User: The target is HndA, a subunit of an NADP-reducing hydrogenase from the Terrabacteria group, and the binder is a 71-residue minibinder.

Target sequence: MSEINLNIDELDKDLLAELDIYIASLQDPRGTLINVLHRAQILFGYIPHNLQLYISRKLDLNAARVNGVVSFYSYFSEEKTGKNVVSVCMGTACYVKGSEKVLHKCLDILKVGKNEITEDGLFTVRDVRCIGACGLAPVLTVGEKVYGHVDADMVEGILNRYRGEEDGN

Starting binder: GRLSPLQAERARPMVAMLRENYPNDPRVQRLLDRIQAAGYRSARAVMRLFEFMKEKYGLPEQIFLQHLNPQ

Modelled complex:
């Protein structure tokens, strides 16, 4: 059977406290489940089942309803990733403009395969289809930040923004 | 413009879910009604909803756009 971790005690207590503060700031937390999940994704990087359970209890919602929303939107991740998720657009417009070279450069610099976490925990690289920014092809995102007109020579500079304590976020 | 038939099919359950998640926001409900009235084919109606969600709730449009344009 599937291995579902429901142990809330394994969750980072400082991040839960920040999430609690955010939830307390909402006028209608039960009516804004998607907002709570978006904040949780920012804080934890993903929304594992134990975090979904925590949220369901905080909002007095059925856990199946919470999981339904997390599963519905591919934006939300139930699996752990690196701190910075690098998404390389491989849609048709980006592909013809060389996005495959951009993807391979990311993987080479970071020394990982697709969907793997770097040893330092900082990055995961994935390919995605069109993100709605075809005019900027080739497109790469790091988290929610969008980089357009990307070529392989730019990749190291973009990634280095996220490696140190200075401003990688 | 108009959404493709595939995008419209994906928009229908998204609209249903948003009705349940924002039952007490009349502006969201009106925007959802406009999408439904257009047979889920109006790109303009859908984008107006996404813009409102970003403005009022701070939700990035990518949550919804990725759903309409799956990998």
């Amino acid at each position: 059977m599937s291995e579902i971790n429901l142990n809330i005690d394994e969750l980072d207590k400082d991040l839960l406290a920040e999430l609690d503060i955010y939830i307390a700031s909402l006028q209608d937390p039960r009516g804004t489940l998607i907002n709570v999940l978006h904040r949780a994704q920012i804080l934890f990087g993903y929304i594992p089942h134990n975090l979904q359970l925590y949220i369901s209890r905080k909002l007095d919602l059925n856990a199946a309803r919470v999981n339904g929303v997390v599963s519905f939107y591919s934006y939300f991740s139930e699996e752990k990733t690196g701190k910075n998720v690098v998404s390389v657009c491989m849609g048709t417009a980006c592909y013809v403009k060389g996005s495959e070279k951009v993807l391979h450069k990311c993987l080479d610099i970071l020394k990982v395969g697709k969907n793997e976490i770097t040893e330092d925990g900082l990055f995961t690289v994935r390919d995605v289809r069109c993100i709605g920014a075809c005019g900027l092809a080739p497109v790469l995102t790091v988290g929610e930040k969008v980089y357009g007109h990307v070529d392989a020579d730019m990749v190291e500079g973009i990634l280095n923004r996220y490696r140190g304590e200075e401003d990688g976020n | 413009g108009r959404l493709s038939p595939l995008q419209a099919e994906r928009a229908r359950p998204m609209v249903a879910m948003l009705r349940e998640n924002y039952p007490n926001d009349p502006r969201v409900q009106r925007l959802l009604d406009r999408i439904q009235a257009a047979g889920y084919r109006s790109a303009r109606a859908v984008m107006r909803l996404f813009e409102f969600m970003k403005e009022k709730y701070g939700l990035p449009e990518q949550i919804f756009l990725q759903h309409l344009n799956p990998q």

Where do they meet?

Reply: The site on the target combines a mostly helical stretch around Ile34, Asn35 and His38 with Val69 and the aromatic residues Phe72, Tyr73 and Tyr75. The binder faces it with helices 1 and 4, the end of helix 3 and nearby loops. All structures and binding effects here are computed rather than measured.

User: Does the mutant with Asn21→Met, Gln62→Asp and Gln66→Ser bind more tightly than the starting design?

Reply: No, it is predicted to bind about as tightly, so the start remains the running best. In helix 1, Met21 reaches target Leu33 as well as Ile34, while positions 62 and 66 keep their contacts. Binder Tyr22 loses its hydrogen bond to target Asn35, which may offset the extra packing.

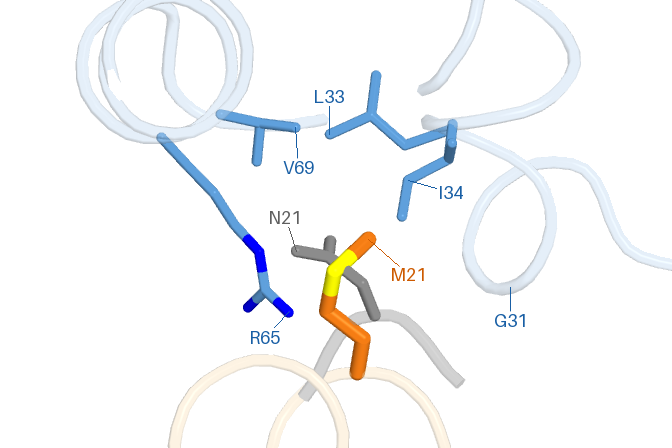
Asn21→Met near target Leu33 and Ile34, with the old side chain gray, the new one orange and target residues blue. Throughout, dashed lines are the polar contacts of just the one model drawn; the text follows the consensus of the predictions, so the two can differ.

User: How does predicted affinity respond to Met14→Lys, Leu59→Phe and Gln71→Glu?

Reply: It falls sharply, and no reliable complex emerges. Originally, Met14 lies against target Phe72, loop residue Leu59 against Ile34, Asn35 and His38, and Gln71 against Val128. New charges beside nonpolar groups or a bulky ring in the loop could each be responsible.

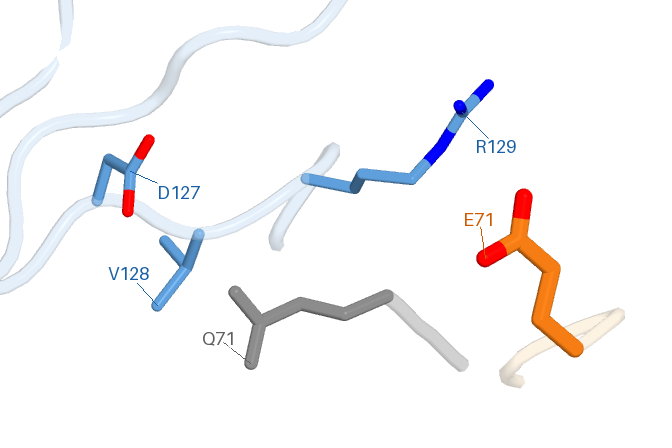
Gln71→Glu overlaid on the earlier pose, near target Asp127, Val128 and Arg129.

User: Does binding rise after Met14→Trp, Met17→His and Leu18→Tyr?

Reply: No, predicted binding drops steeply, leaving the binder's placement uncertain. In the running best, these helix 1 residues face the target around Phe72 and Tyr73, with Leu18 making only glancing contact. Three new rings together may overcrowd that face.

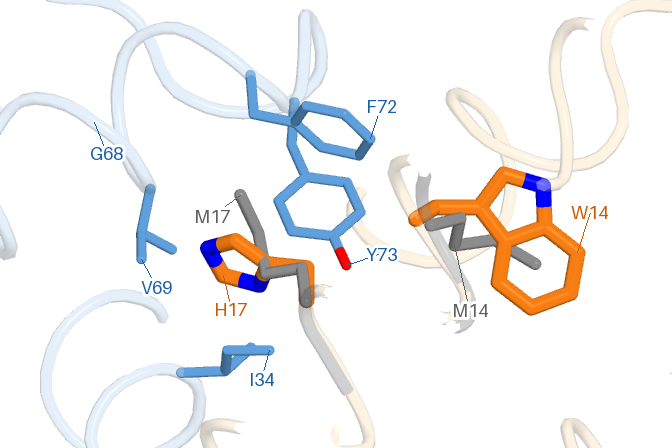
Met17→His and Met14→Trp overlaid on the earlier pose, near target Val69, Phe72 and Tyr73.

User: I'm tempted to drop the mutant with Pro13→Leu, Met17→Ile and Leu59→Phe. Would I miss a better binder?

Reply: No, drop it; predicted binding is far weaker, with no trustworthy structure. Pro13 and Met17 normally rest on target Phe72, and branched isoleucine may fit less readily than flexible methionine. Phe59 appears in a second large loss, though again alongside other changes.

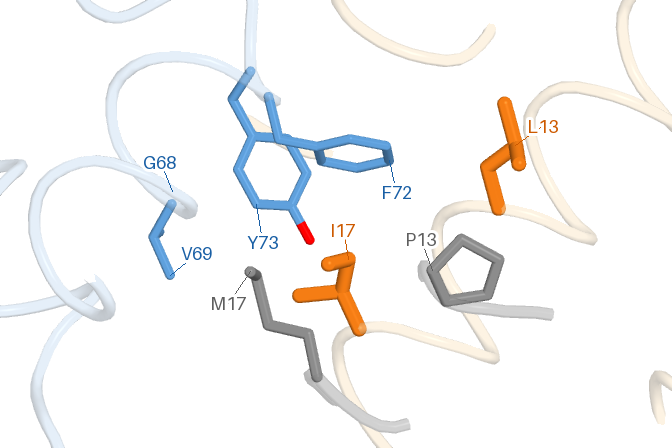
Met17→Ile and Pro13→Leu near target Val69, Phe72 and Tyr73.

User: What happens when the binder carries Met17→His and Gln66→Ser?

Reply: Binding is expected to stay level, so neither change is adopted here. His17 keeps methionine's contacts with target Val69, Phe72 and Tyr73 and adds a hydrogen bond to Tyr73. In helix 4, Ser66 hydrogen-bonds to target Ser74 and Tyr75, which glutamine only grazes. The contacts don't explain why this brings no gain.

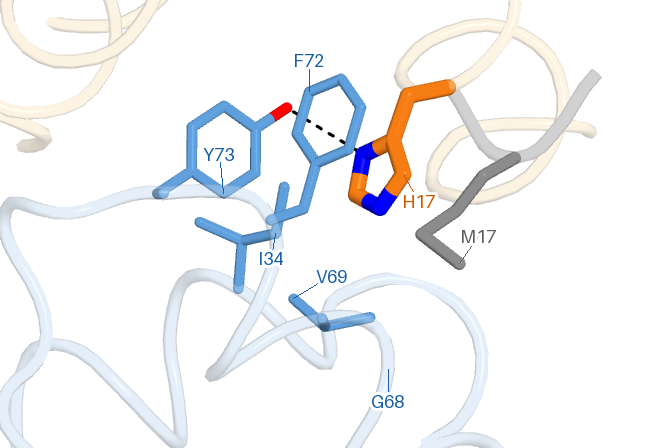
Met17→His near target Val69, Phe72 and Tyr73.

User: Suppose Leu59→Tyr and Pro60→Gln were introduced. What would happen?

Reply: Binding is predicted to weaken greatly, and the binder cannot be placed reliably. The original loop pair covers target Ile34, Asn35, His38 and Tyr75. Tyrosine may be too large there, and losing proline may loosen the turn into helix 4.

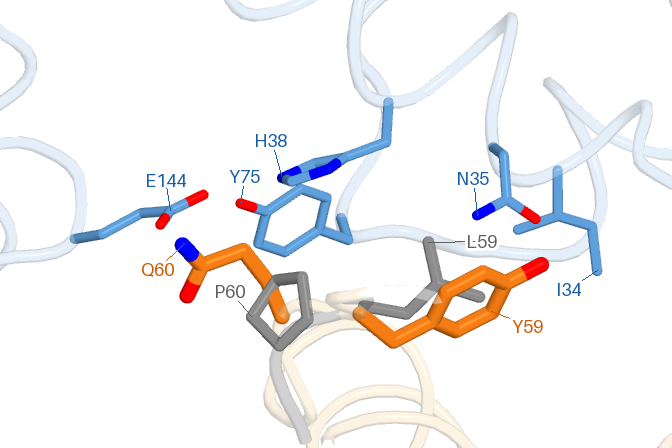
Leu59→Tyr and Pro60→Gln overlaid on the earlier pose, near target Asn35, His38 and Tyr75.

User: Does the mutant with Asn24→Gln and Gln71→Ala bind more tightly than the running best?

Reply: No, about as tightly in the prediction, and it is set aside. Loop position 24 loses a faint contact with target Asp28, and position 71 trades packing on target Val128 for a brush with Arg129. These peripheral contacts seem to matter little.

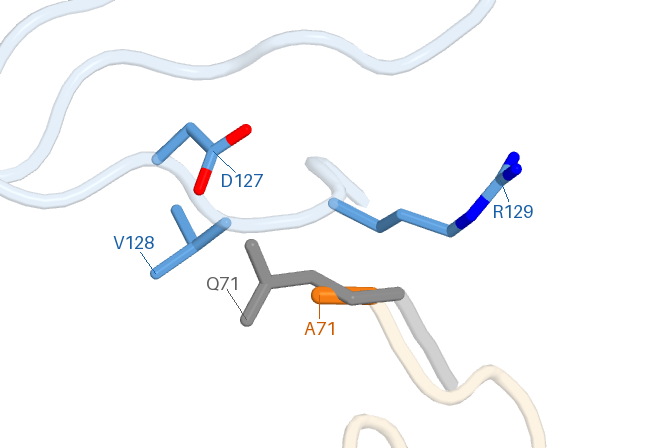
Gln71→Ala near target Val128 and Arg129.

User: Describe the effect of Met17→His with Asn21→Met on predicted affinity.

Reply: It rises, and this mutant becomes the running best. His17 again adds a hydrogen bond to target Tyr73 while preserving the packing, and Met21 extends from target Ile34 to Leu33. A nonpolar chain plausibly suits those residues better than asparagine does. Each change has appeared in a neutral mutant, so the gain may need both, or the absence of their earlier companions.

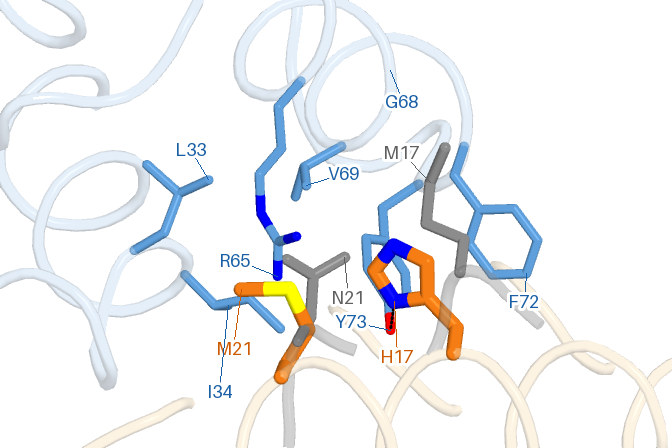
Asn21→Met and Met17→His near target Leu33, Ile34, Phe72 and Tyr73.

User: Determine whether binding rises after Pro13→Ala, Tyr57→Glu and Ile63→Thr.

Reply: No, modelled binding falls a long way, without a dependable pose. In the running best, Pro13 meets target Phe72, Tyr57 in helix 3 makes a backbone hydrogen bond to Asn35, and Ile63 in helix 4 sits among His38, Tyr73 and Tyr75. Smaller, polar threonine may fill that aromatic pocket poorly, though its effect isn't isolated.

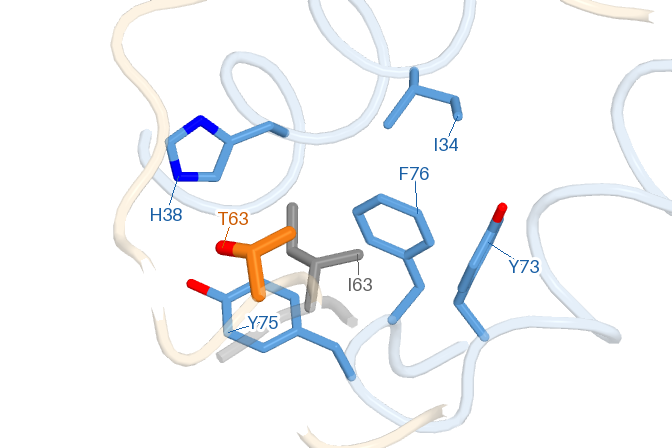
Ile63→Thr overlaid on the earlier pose, near target His38, Tyr73 and Tyr75.

User: Would skipping Pro13→Glu, His67→Tyr and Pro70→Lys mean missing a better binder?

Reply: Yes, keep this mutant; it is predicted to bind better and becomes the running best. Glu13 touches target Phe72 less than proline does, Tyr67 lies against it as histidine does, and position 70 still has no stable contact. Those contacts don't explain the gain. Removing prolines may let the backbone settle, and binder Asn69 now reaches target Cys130.

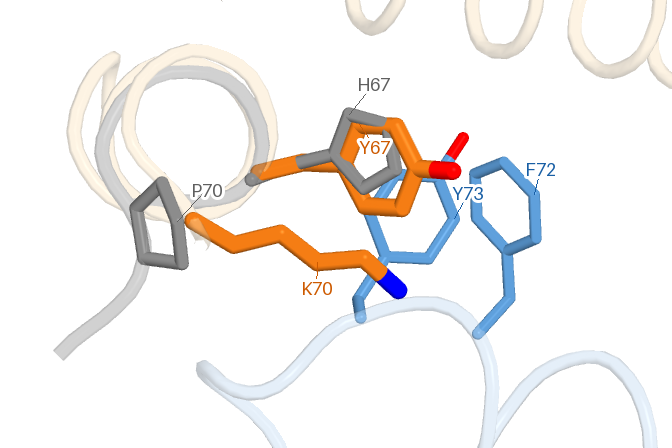
His67→Tyr and Pro70→Lys with target Phe72 and Tyr73, the old binder overlaid on the new pose.

User: What happens to binding with His17→Tyr, Pro60→Phe and Ile63→Leu?

Reply: It is predicted to deteriorate badly, with no convincing arrangement of the complex. Tyrosine may be too long to reproduce His17's hydrogen bond to target Tyr73. The other two changes reshape the surface that fits target His38 and Tyr75, so any of the three could contribute.

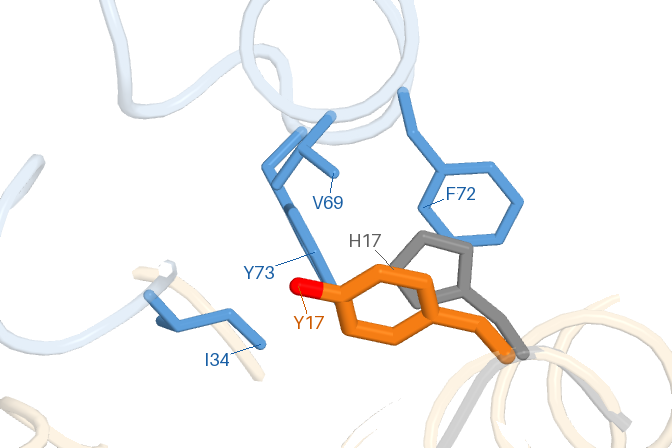
His17→Tyr overlaid on the earlier pose, near target Val69, Phe72 and Tyr73.

User: Suppose the binder took on Gln66→Ser and Tyr67→His. How would it fare?

Reply: Predicted binding improves, and both changes carry forward. Gln66 already hydrogen-bonds to the backbone of target Tyr75, but Ser66 bonds to Ser74 too. The restored His67 keeps the contact with target Phe72, adds a hydrogen bond to its backbone and reaches Tyr73. Smaller side chains may let helix 4 sit closer, as binder Ile63 gains target Ile34 and Phe76. Earlier Ser66 mutants are neutral, so context seems to matter.

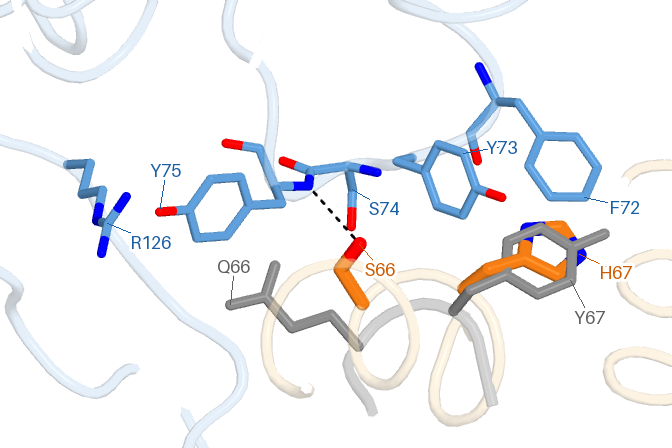
Gln66→Ser and Tyr67→His near target Phe72, Tyr73, Ser74 and Tyr75.

User: Is binding tighter with His17→Met, Glu61→Phe and His67→Tyr?

Reply: No, it is computed to be much looser. Met17 loses target Val69 and the hydrogen bond to Tyr73, while Tyr67 loses the bond to the backbone of Phe72. Binder Ser66 also gives up its bonds to target Ser74, and position 61 has no lasting contact either way. The remaining packing apparently cannot replace these polar links.

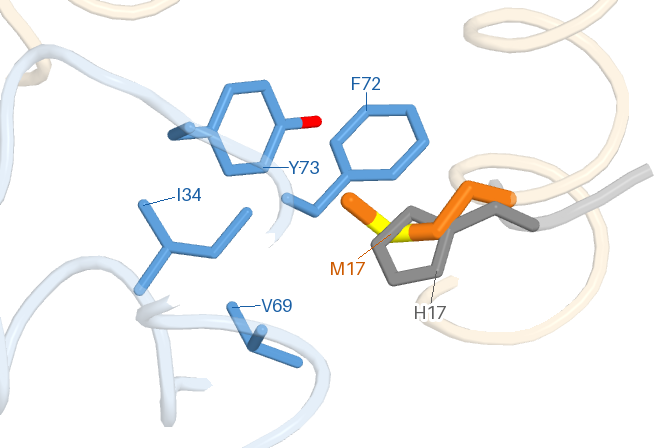
His17→Met near target Val69, Phe72 and Tyr73.

User: Describe predicted affinity after Glu13→Pro, Met21→Ala and Phe64→Asn.

Reply: It falls heavily, and the bound geometry is unresolved. Alanine is probably too short to cover target Leu33, Ile34 and Val69 as Met21 does, and Asn64 removes a ring that rests on target Tyr73. Proline also returns to helix 1 beside target Phe72, so the causes can't be separated.

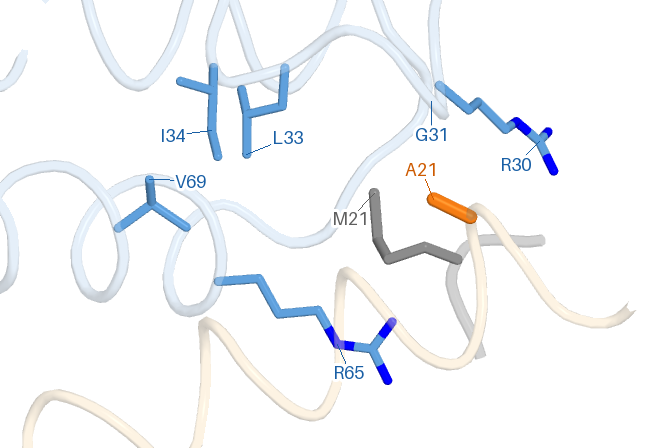
Met21→Ala near target Leu33, Ile34 and Val69.

User: Does binding go up after Tyr22→Asp and Ser66→Thr?

Reply: No, it goes far down in the prediction, and the binder shifts. Thr66 merely brushes target Ser74, losing serine's hydrogen bonds to Ser74 and Tyr75, perhaps because its extra methyl prevents a close approach. Loop position 22 exchanges faint contacts with target Gly31 and Ile34 for one with Arg65, and may also contribute.

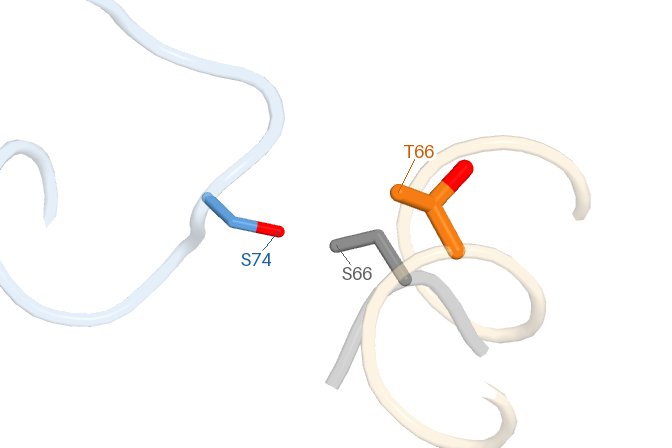
Ser66→Thr near target Ser74, the old binder overlaid on the new pose.

User: If I leave out the mutant with Met21→Glu, Ser66→Asn and His67→Tyr, do I lose a better binder?

Reply: No, leave it out; predicted binding declines severely. Glu21 gains a salt bridge with target Arg65 but loses Leu33. Asn66 and Tyr67 forfeit the hydrogen bonds to target Phe72, Ser74 and Tyr75, and the new charge pair apparently cannot compensate.

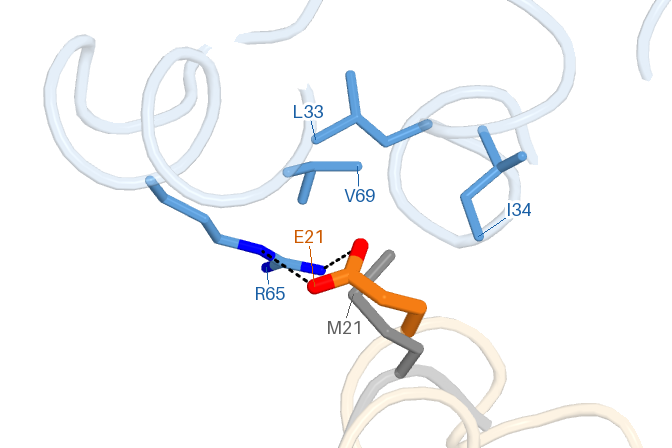
Met21→Glu near target Leu33, Ile34, Arg65 and Val69.

User: What becomes of binding when the binder carries Met14→Ala and Met21→Phe?

Reply: It is expected to worsen greatly. Phe21 keeps methionine's contacts and adds target Gly31, while position 14 only skims target Phe72 before and after. Elsewhere, binder Ile63 loses target Ile34, and binder Ser66 loses a hydrogen bond to Ser74. The ring may disturb the seating, or Met14 may support the binder's fold; with other contacts gained, the cause is unclear.

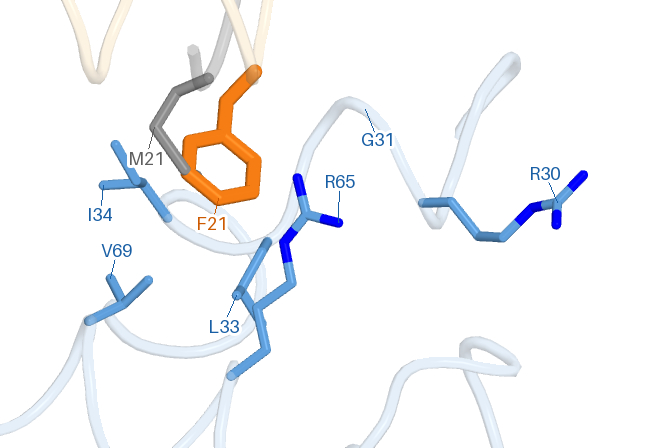
Met21→Phe near target Gly31, Leu33, Ile34 and Val69.

User: What if Tyr22→Gln and Ile63→Gln were introduced?

Reply: Modelled binding weakens drastically, and no credible pose remains. Tyr22 has only marginal target contacts, whereas Ile63 nestles among target Ile34, His38, Tyr73, Tyr75 and Phe76. A polar amide in that largely nonpolar pocket is a plausible cause, although both mutants that replace Tyr22 fare badly.

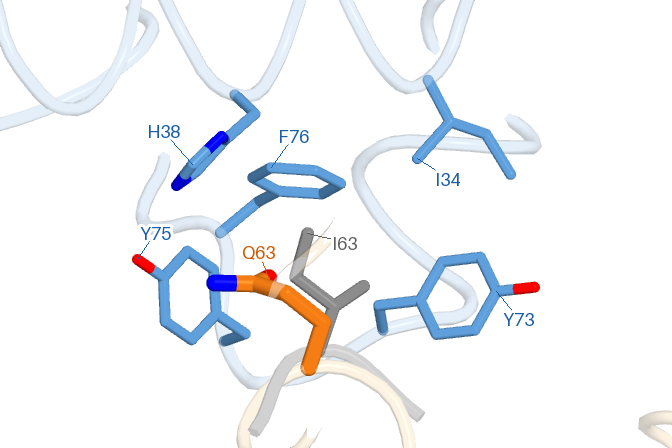
Ile63→Gln overlaid on the earlier pose, near target Ile34, His38, Tyr73, Tyr75 and Phe76.

User: Which design is best overall, and what does this target want?

Reply: The best carries Pro13→Glu, Met17→His, Asn21→Met, Gln66→Ser and Pro70→Lys. It is predicted to bind far better than the start, with a confidently modelled interface.

Final binder: GRLSPLQAERAREMVAHLREMYPNDPRVQRLLDRIQAAGYRSARAVMRLFEFMKEKYGLPEQIFLSHLNKQ

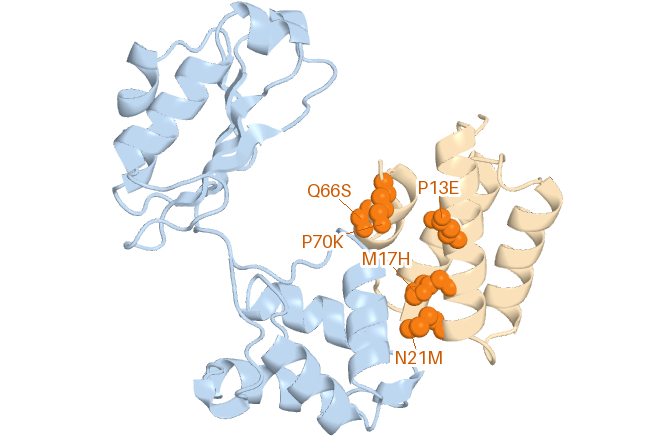
The whole final complex, with the target pale blue, the binder pale orange and side chains that differ from the start as orange spheres.

On helix 1, the predictions favor histidine at 17, which packs and hydrogen-bonds to target Tyr73, together with flexible, nonpolar methionine at 21 over target Leu33, Ile34 and Val69. On helix 4, they favor isoleucine at 63 in the aromatic pocket, phenylalanine at 64 against target Tyr73, and compact hydrogen-bonding residues, Ser66 and His67, along the target backbone from Phe72 to Tyr75. Binder Tyr57, Leu59 and Pro60 complete the interface around target Asn35 and His38.

They disfavor aromatic rings at binder positions 59 and 60, polar residues at 63 and 64, threonine or asparagine at 66, and replacing Met14, Met21 or Tyr22. Because every mutant combines changes, these preferences are inferences rather than isolated effects.